Antibody design against an N-acetyltransferase domain-containing protein from Actinomycetes

Target sequence: MGRYLNRPASSGEVNDAMGSDPNHDLVPPNGLFLLARVAGRPVGCVGLRLLVPDIAEIKRMYVRPEVRGLGLGADLLAAAEDAAHALGATRTRLDTRHDLVEARRLYASHGYVEIPPYSDNPYADHWFEKRLA

Starting antibody Fv, with heavy (HC) and light (LC) chains each numbered sequentially: VH: QVQLQQSGPELVRPGVSVKISCKGSGHNEYRTGFHWVRQSHVKSLEWIGVINTEYGETNYNQRFKGKATMTVDKSSSTAYLELARLTSEDSAIYYCSRRVKVGGKTDVYWGQGTTLTVSS VL: DIMLTQSPLSLPVSLGDQASISCRSSQGFVDDDGVIPIEWYLQKPGQSPKLLIYKASNRASGVPDRFSGSGSGTDFILKISRVEAEDLGVYYCFQLRQKPYTFGGGTKLEIK

Predicted complex (target, then binder):
Amino acid sequence: MGRYLNRPASSGEVNDAMGSDPNHDLVPPNGLFLLARVAGRPVGCVGLRLLVPDIAEIKRMYVRPEVRGLGLGADLLAAAEDAAHALGATRTRLDTRHDLVEARRLYASHGYVEIPPYSDNPYADHWFEKRLA
Amino acid sequence: QVQLQQSGPELVRPGVSVKISCKGSGHNEYRTGFHWVRQSHVKSLEWIGVINTEYGETNYNQRFKGKATMTVDKSSSTAYLELARLTSEDSAIYYCSRRVKVGGKTDVYWGQGTTLTVSS
Amino acid sequence: DIMLTQSPLSLPVSLGDQASISCRSSQGFVDDDGVIPIEWYLQKPGQSPKLLIYKASNRASGVPDRFSGSGSGTDFILKISRVEAEDLGVYYCFQLRQKPYTFGGGTKLEIK
């Protein structure tokens, strides 16, 4: 279940997957929204946007509960980092809540280091950054 | 002290601009933006917007675009709200606030408010 | 914009009574992480608002346990199990689901 189609979502697919809260920044040219699919069915997603030309922010990472623990989170993170690099960013940033322990472990094991706050997300507790090679 | 100190009351004529300040005091865990909120007897509490202290990124309530301008001086931990082309409808108490984490719990610190009176 | 409608607008009580204040949202709050971004504030006369409840049901530091928040979907309630004189003032609900963030219109808790 770690397999999925490696292509960017269309604007229509983004709108359908995002539901009623579209994110204007998660579309080209300054962002992307990626879907992970197994046999055509969406099982996870991740978005990114440029904060500034050199730094991208990773947002809206989600893996359906039934496929968690299969490495899909790491695959989505890597895909988002590759997309950020293609947009010209040399760093990626994200925020998370303190109670999302597995997410925090994922970031720490993939080269993210904790940094001071950079966002105004009202319930974020931790902020991370990674330098892209 | 983790309180926010706002500039004093303002009594101004219509058509001018005013700049309200909000300074954080003491050492604290304020790492995110300054929020601005106004309170009038007509519309009660209205969120004006938030300014990010790291990048100066702003998010305005559309109702205040063109009226309000938020800035921040990171070195002095001071946020500013400038209000332009004032009319009597701008008379209100203006608050700044910041979100914090206290013992793992959310809290929100508020300035004391700045009363703006625009007399015709 | 998300509209928050509070009821009642005025709630006269006797000291020691239970009080319930309602906040209805124009949109449901379905959160990916189970977080419901609804807050409750008390503003006493002449004072700044003070946070009572965050994430719909969590008490902020120093808030007495007679205050409780609940609700889901579009309907949220703040309860005060035994009203004390220090609880008088105006209560506001507030949403942080999406910008612009918005307040309810307020509910004045007052002595009959």

All structures and rankings here are computed predictions, and none has been checked by experiment.

How does the first candidate, HC Gly33Gln/LC Tyr101Thr, compare with its parent, the starting design?

Result: It ranks lower and is dropped. In CDR-H1, Gln33 reaches the backbone of target Ser119 and rests against Asp120, while Thr101 in CDR-L3 gives up a faint contact with target Pro122. The antibody shifts, gaining contacts at target Pro116 and Pro117 but pulling CDR-H2 off Leu51, Arg93 and Arg49. Either mutation could be responsible.

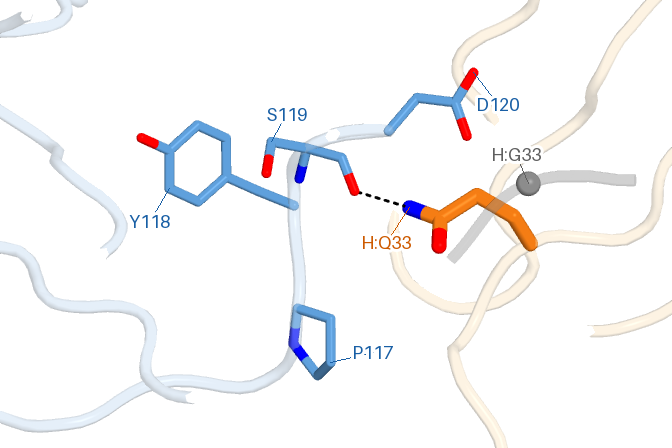
HC Gly33Gln near target Pro117 to Asp120, with the old side chain gray, the new one orange and target residues blue. The close-ups each come from a single predicted structure, whose polar contacts are dashed; the text goes by what most predictions agree on, which may be fewer bonds.

What happens with HC Thr32His/LC Lys55His?

Result: This pair ranks lower, so the parent stays. HC Thr32 only grazed the target, whereas His32 lies against its Pro122 and Trp127 and hydrogen-bonds to the Ala124 backbone. LC His55, in CDR-L2, just reaches target Tyr123. The pose moves, and CDR-H2 loses target Leu51 and Arg49, a cost that may outweigh the local gains.

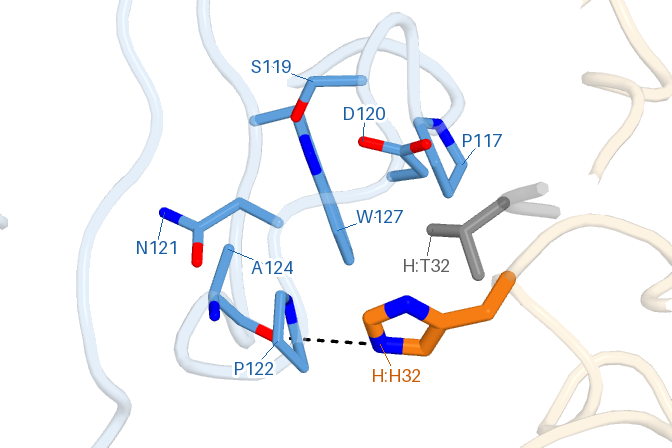
HC Thr32His with target residues including Pro122, Ala124 and Trp127.

Where does HC Lys101Arg/LC Tyr54Val place?

Result: It is about level with the parent and is not kept. Arginine preserves the positive charge in CDR-H3 and the salt bridge to target Asp125, adding packing and a backbone hydrogen bond at Tyr123. LC Val54, a framework residue, also meets that tyrosine. CDR-H2 meanwhile slides from target Leu51 and Arg93 toward Pro116 and Pro117, so gains and losses may cancel.

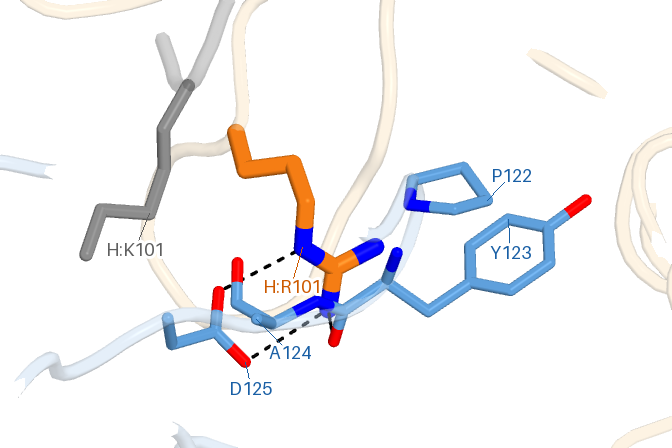
HC Lys101Arg beside target Pro122 to Asp125.

What does HC Tyr55Asn do on its own?

Result: The candidate ranks lower and is discarded. This CDR-H2 tyrosine lay against target Leu51 and Tyr118 and hydrogen-bonded to Arg93. The shorter asparagine only brushes Tyr118, and new bonds from HC Arg31 to target Ala124 and Asp125 in the shifted pose do not compensate. The site appears to suit a large ring with a polar tip.

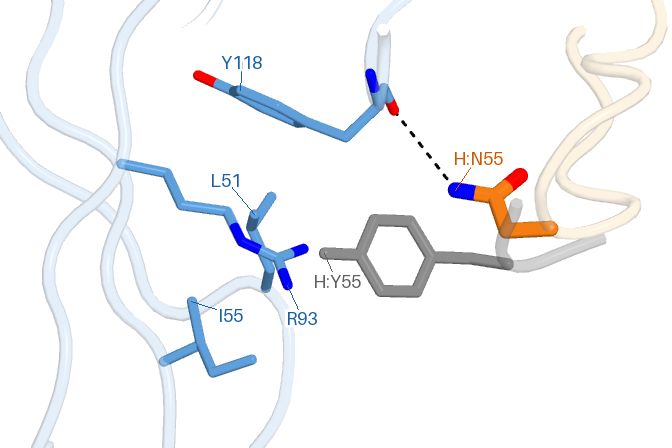
HC Tyr55Asn with target Leu51, Ile55, Arg93 and Tyr118.

Does LC Arg97His change the ranking?

Result: The rank is essentially unchanged, and the parent stays. Neither side chain at this CDR-L3 position holds a lasting contact with the target, which probably explains why size and charge matter little here.

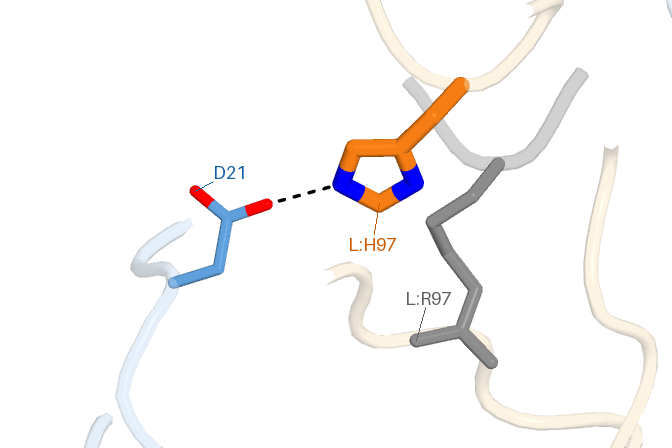
LC Arg97His and target Asp21.

How does HC Asn52Leu/HC Glu54Asp/LC Lys55Thr fare?

Result: It roughly ties with the parent and is set aside. In CDR-H2, Leu52 trades a hydrogen bond to the target Tyr118 backbone for packing against Tyr118 and Ser119, and Asp54 meets Pro116. LC Thr55 picks up target Tyr123. The shifted pose loses contacts with target Leu51, Arg93 and Arg49 but adds a salt bridge from LC Asp32 to target Arg60, apparently an even exchange.

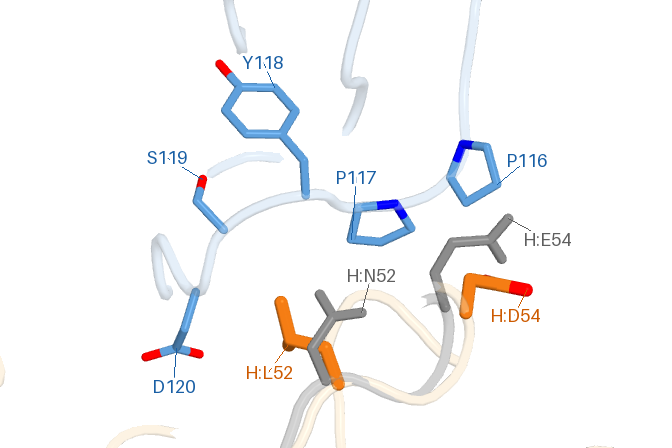
HC Asn52Leu/HC Glu54Asp near target Pro116 to Asp120, with the old binder overlaid on the new pose.

What is the effect of LC Asp33Asn?

Result: The two designs rank about equally, and Asp33 is retained. This CDR-L1 aspartate formed a salt bridge and a backbone hydrogen bond with target Arg97. Neutral asparagine keeps only the packing, which suggests that those polar links add little to predicted binding.

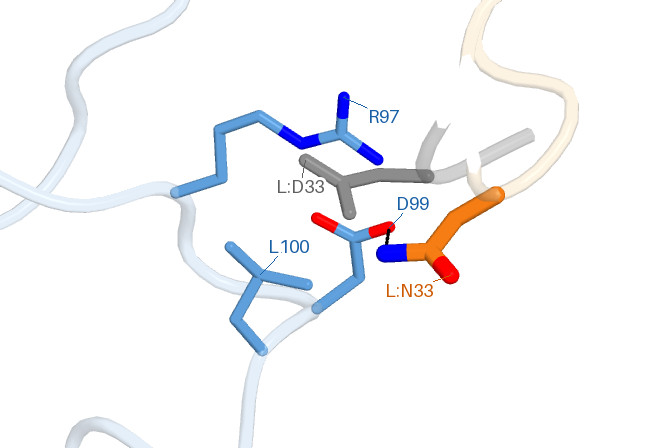
LC Asp33Asn near target Arg97, Asp99 and Leu100, with the old binder overlaid on the new pose.

How does HC Val50Tyr/HC Tyr55Asp compare?

Result: It ranks far lower and is dropped. No reliable pose emerges, so its contacts cannot be read. In the parent, HC Val50 sits against target Asp120, and HC Tyr55 spans Leu51, Arg93 and Tyr118. Losing that ring was already costly with asparagine, and a bulky residue at HC 50 may add crowding, though the effects cannot be separated.

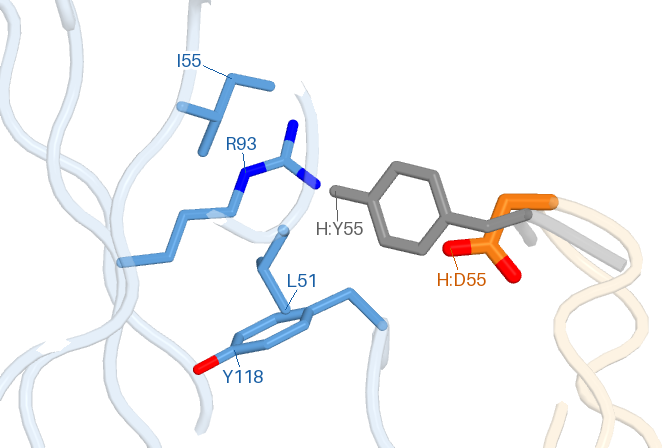
HC Tyr55Asp with target Leu51, Ile55, Arg93 and Tyr118, the variant overlaid on the earlier pose.

What about HC Val50Gln?

Result: It holds about the same rank and is not adopted. Valine's packing against target Asp120 fades to a light touch with glutamine, so this CDR-H2 contact seems dispensable.

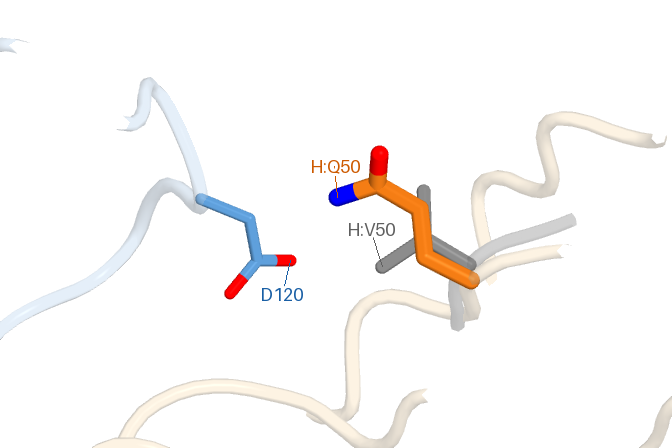
HC Val50Gln and target Asp120.

Where does HC Thr32Pro/HC Gly33Ser/HC Gly104Thr land?

Result: It ranks higher and becomes the parent. In CDR-H1, glancing contacts turn into real packing, with Pro32 against target Pro117, Tyr118 and Ser119, and Ser33 against Asp120. Neighboring HC Arg31 gains target Trp127 and backbone hydrogen bonds to Asn121 and Ala124, while HC Val50 lets go of Asp120. Thr104 in CDR-H3 makes no lasting contact. Proline restricts the backbone and may steady CDR-H1, but no single mutation can take the credit.

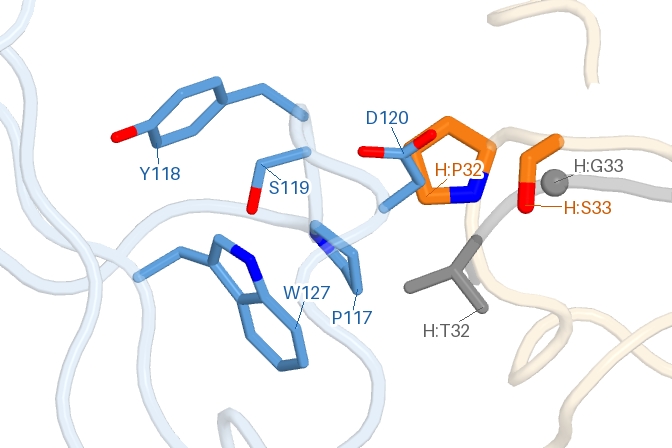
HC Thr32Pro/HC Gly33Ser with target Pro117 to Asp120 and Trp127.

What follows from HC Arg99Glu/LC Glu39Pro?

Result: The candidate ranks much lower, and the parent stands. HC Arg99 in CDR-H3 lay against target Pro122, and LC Glu39 in CDR-L1 hydrogen-bonded to target Tyr123. Neither replacement keeps its contact, and LC Tyr54 and Lys55 also lose Tyr123. Proline may distort the light chain here, and glutamate may suit the acidic target loop poorly.

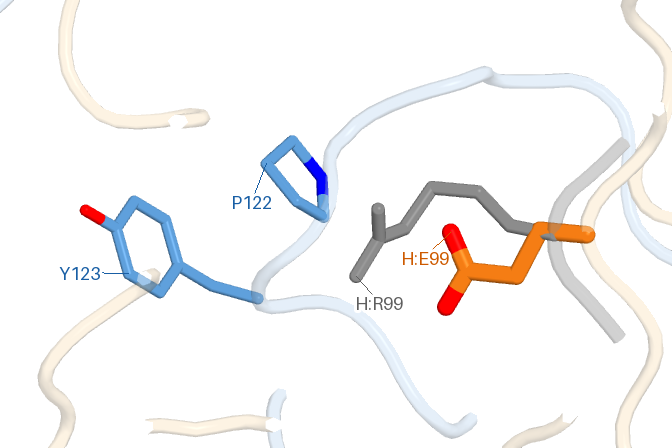
HC Arg99Glu near target Pro122 and Tyr123.

How does LC Lys55Met perform?

Result: It ranks lower and is not carried forward. In this parent, LC Lys55 has both packing and a backbone hydrogen bond with target Tyr123. Methionine rests against target Tyr123 and Arg97 without that bond. The pose shifts too, with HC Pro32 leaving target Tyr118 for Trp127. The lost bond or charge may matter, although threonine was tolerated here in an earlier combination.

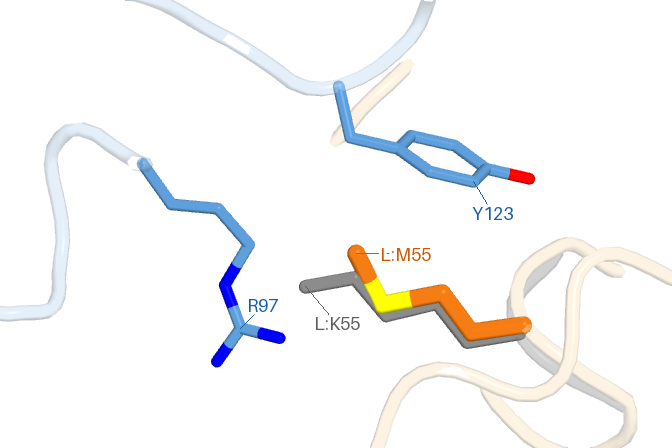
LC Lys55Met with target Arg97 and Tyr123, the old binder overlaid on the new pose.

What does HC Arg31Ala/LC Ala56Leu bring?

Result: This candidate ranks higher and takes over as parent. Alanine gives up all of the arginine's contacts with target Asn121 to Ala124 and Trp127, and LC 56 in CDR-L2 has no stable contact before or after. The antibody resettles, bringing HC Tyr30 onto target Pro116, HC His35 into a hydrogen bond with Asp120 and HC Glu54 into a salt bridge with Arg93. Some LC contacts with target Arg97 and Tyr123 go. The benefit seems indirect, perhaps from the new pose, and cannot be assigned to one mutation.

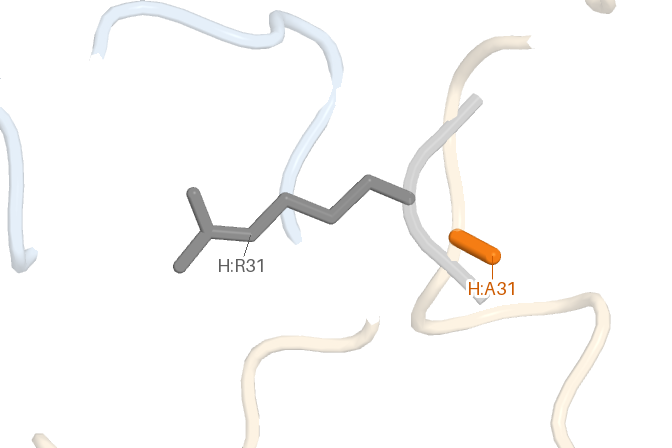
HC Arg31Ala with the old binder overlaid on the new pose and no target residue close enough to draw.

What does LC Pro37Leu do?

Result: Ranking higher, it becomes the next parent. Proline at this CDR-L1 position touched target Tyr123, while leucine covers both Pro122 and Tyr123. HC Val50 also regains target Asp120, and HC Lys101 hydrogen-bonds to the Pro122 backbone. As the only change, leucine earns the credit, probably because its longer nonpolar side chain fits against both rings.

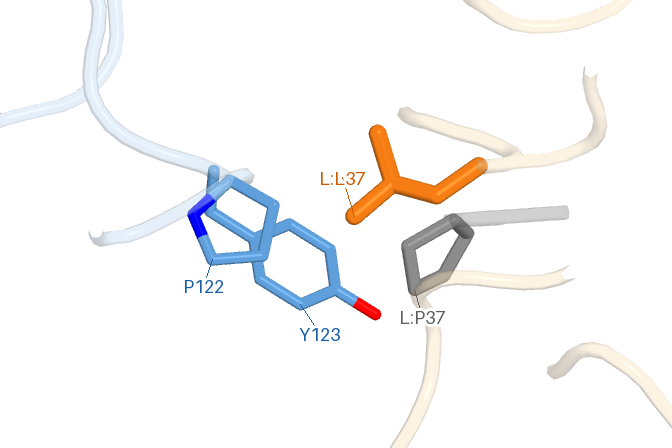
LC Pro37Leu against target Pro122 and Tyr123.

How does HC Tyr30Trp/HC Arg99Glu measure up?

Result: It ranks lower and is left behind. HC Tyr30 in CDR-H1 lay against target Pro116 and Pro117, a contact the larger tryptophan fails to keep. HC 99 now has no lasting contact as either residue, though its reversed charge could still be unfavorable. A salt bridge from LC Asp33 to target Arg97 does not make up the difference.

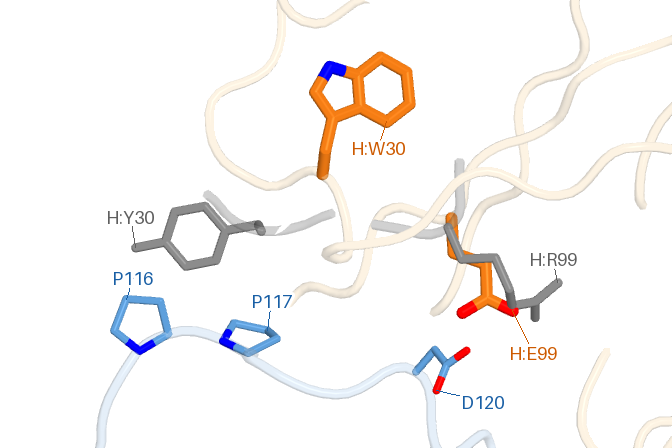
HC Tyr30Trp/HC Arg99Glu with target Pro116, Pro117 and Asp120.

Where does HC Glu29Asp/HC Asn52Asp/LC Tyr101Phe stand?

Result: It ranks far lower, leaving the parent in place. HC 29 skims target Pro116 and Pro117 either way, and LC Phe101 settles against Pro122. HC Asp52 loses the hydrogen bond to the target Tyr118 backbone, and HC Glu54 loses its salt bridge to Arg93. Leucine was tolerated at HC 52 in an earlier combination, so added negative charge near target Asp120 is a likelier cause than the missing hydrogen bond alone, though this remains an inference.

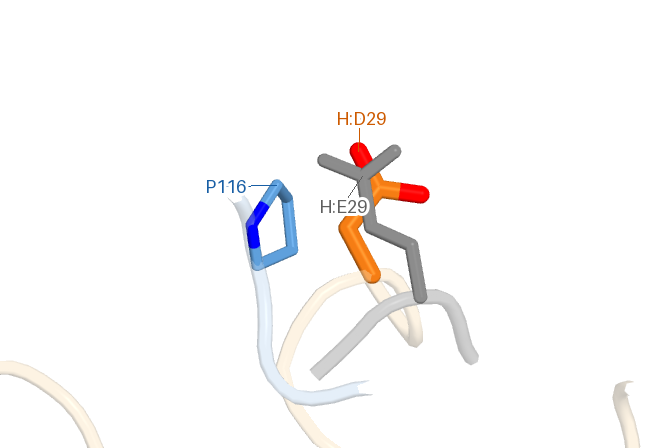
HC Glu29Asp and target Pro116.

The best design overall is the LC Pro37Leu candidate, which ranks far higher than the start and has a confidently predicted interface. It carries HC Arg31Ala/HC Thr32Pro/HC Gly33Ser/HC Gly104Thr and LC Pro37Leu/LC Ala56Leu.

Final sequence: VH: QVQLQQSGPELVRPGVSVKISCKGSGHNEYAPSFHWVRQSHVKSLEWIGVINTEYGETNYNQRFKGKATMTVDKSSSTAYLELARLTSEDSAIYYCSRRVKVGTKTDVYWGQGTTLTVSS VL: DIMLTQSPLSLPVSLGDQASISCRSSQGFVDDDGVILIEWYLQKPGQSPKLLIYKLSNRASGVPDRFSGSGSGTDFILKISRVEAEDLGVYYCFQLRQKPYTFGGGTKLEIK

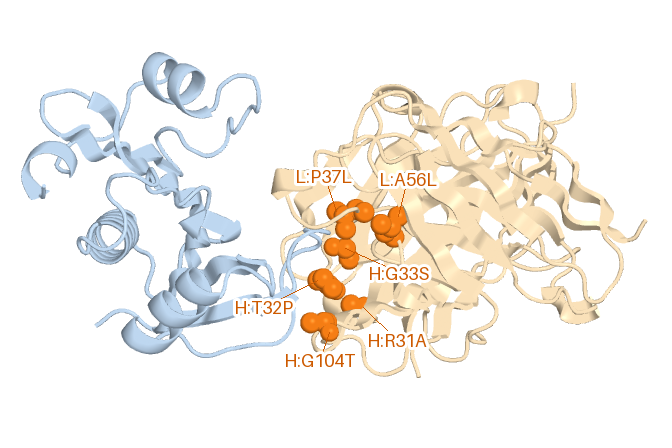
The whole final complex, with the target pale blue, the binder pale orange and side chains that differ from the start as orange spheres.

The predictions favor a binder that closely covers the target loop from Pro116 to Ala124. Tyrosine at HC 30 and a compact proline at HC 32 fit its first part, with HC Asn52 hydrogen-bonding to the Tyr118 backbone. Nonpolar side chains at LC 35, 37 and 96 cover target Pro122 and Tyr123, and leucine at LC 37 is the one gain shown in isolation. Tyrosine is favored at HC 55, where it bridges target Leu51, Val52, Arg93 and Tyr118.

Around this core, the final model pairs HC Glu54 and Glu57 with target Arg93 and Arg49, and LC Lys55 with target Asp125, while HC Lys101 bonds to the loop's backbone and rests on Trp127.

The predictions argue against a short polar residue at HC 55 and methionine at LC 55. Less certainly, since they appeared only in combinations, they disfavor acids at HC 52 and 99, bulkier residues at HC 30, 32 and 33, and proline at LC 39. Extra contacts at a mutated position do not ensure a higher rank, so each change is best judged by how the whole antibody settles on the target.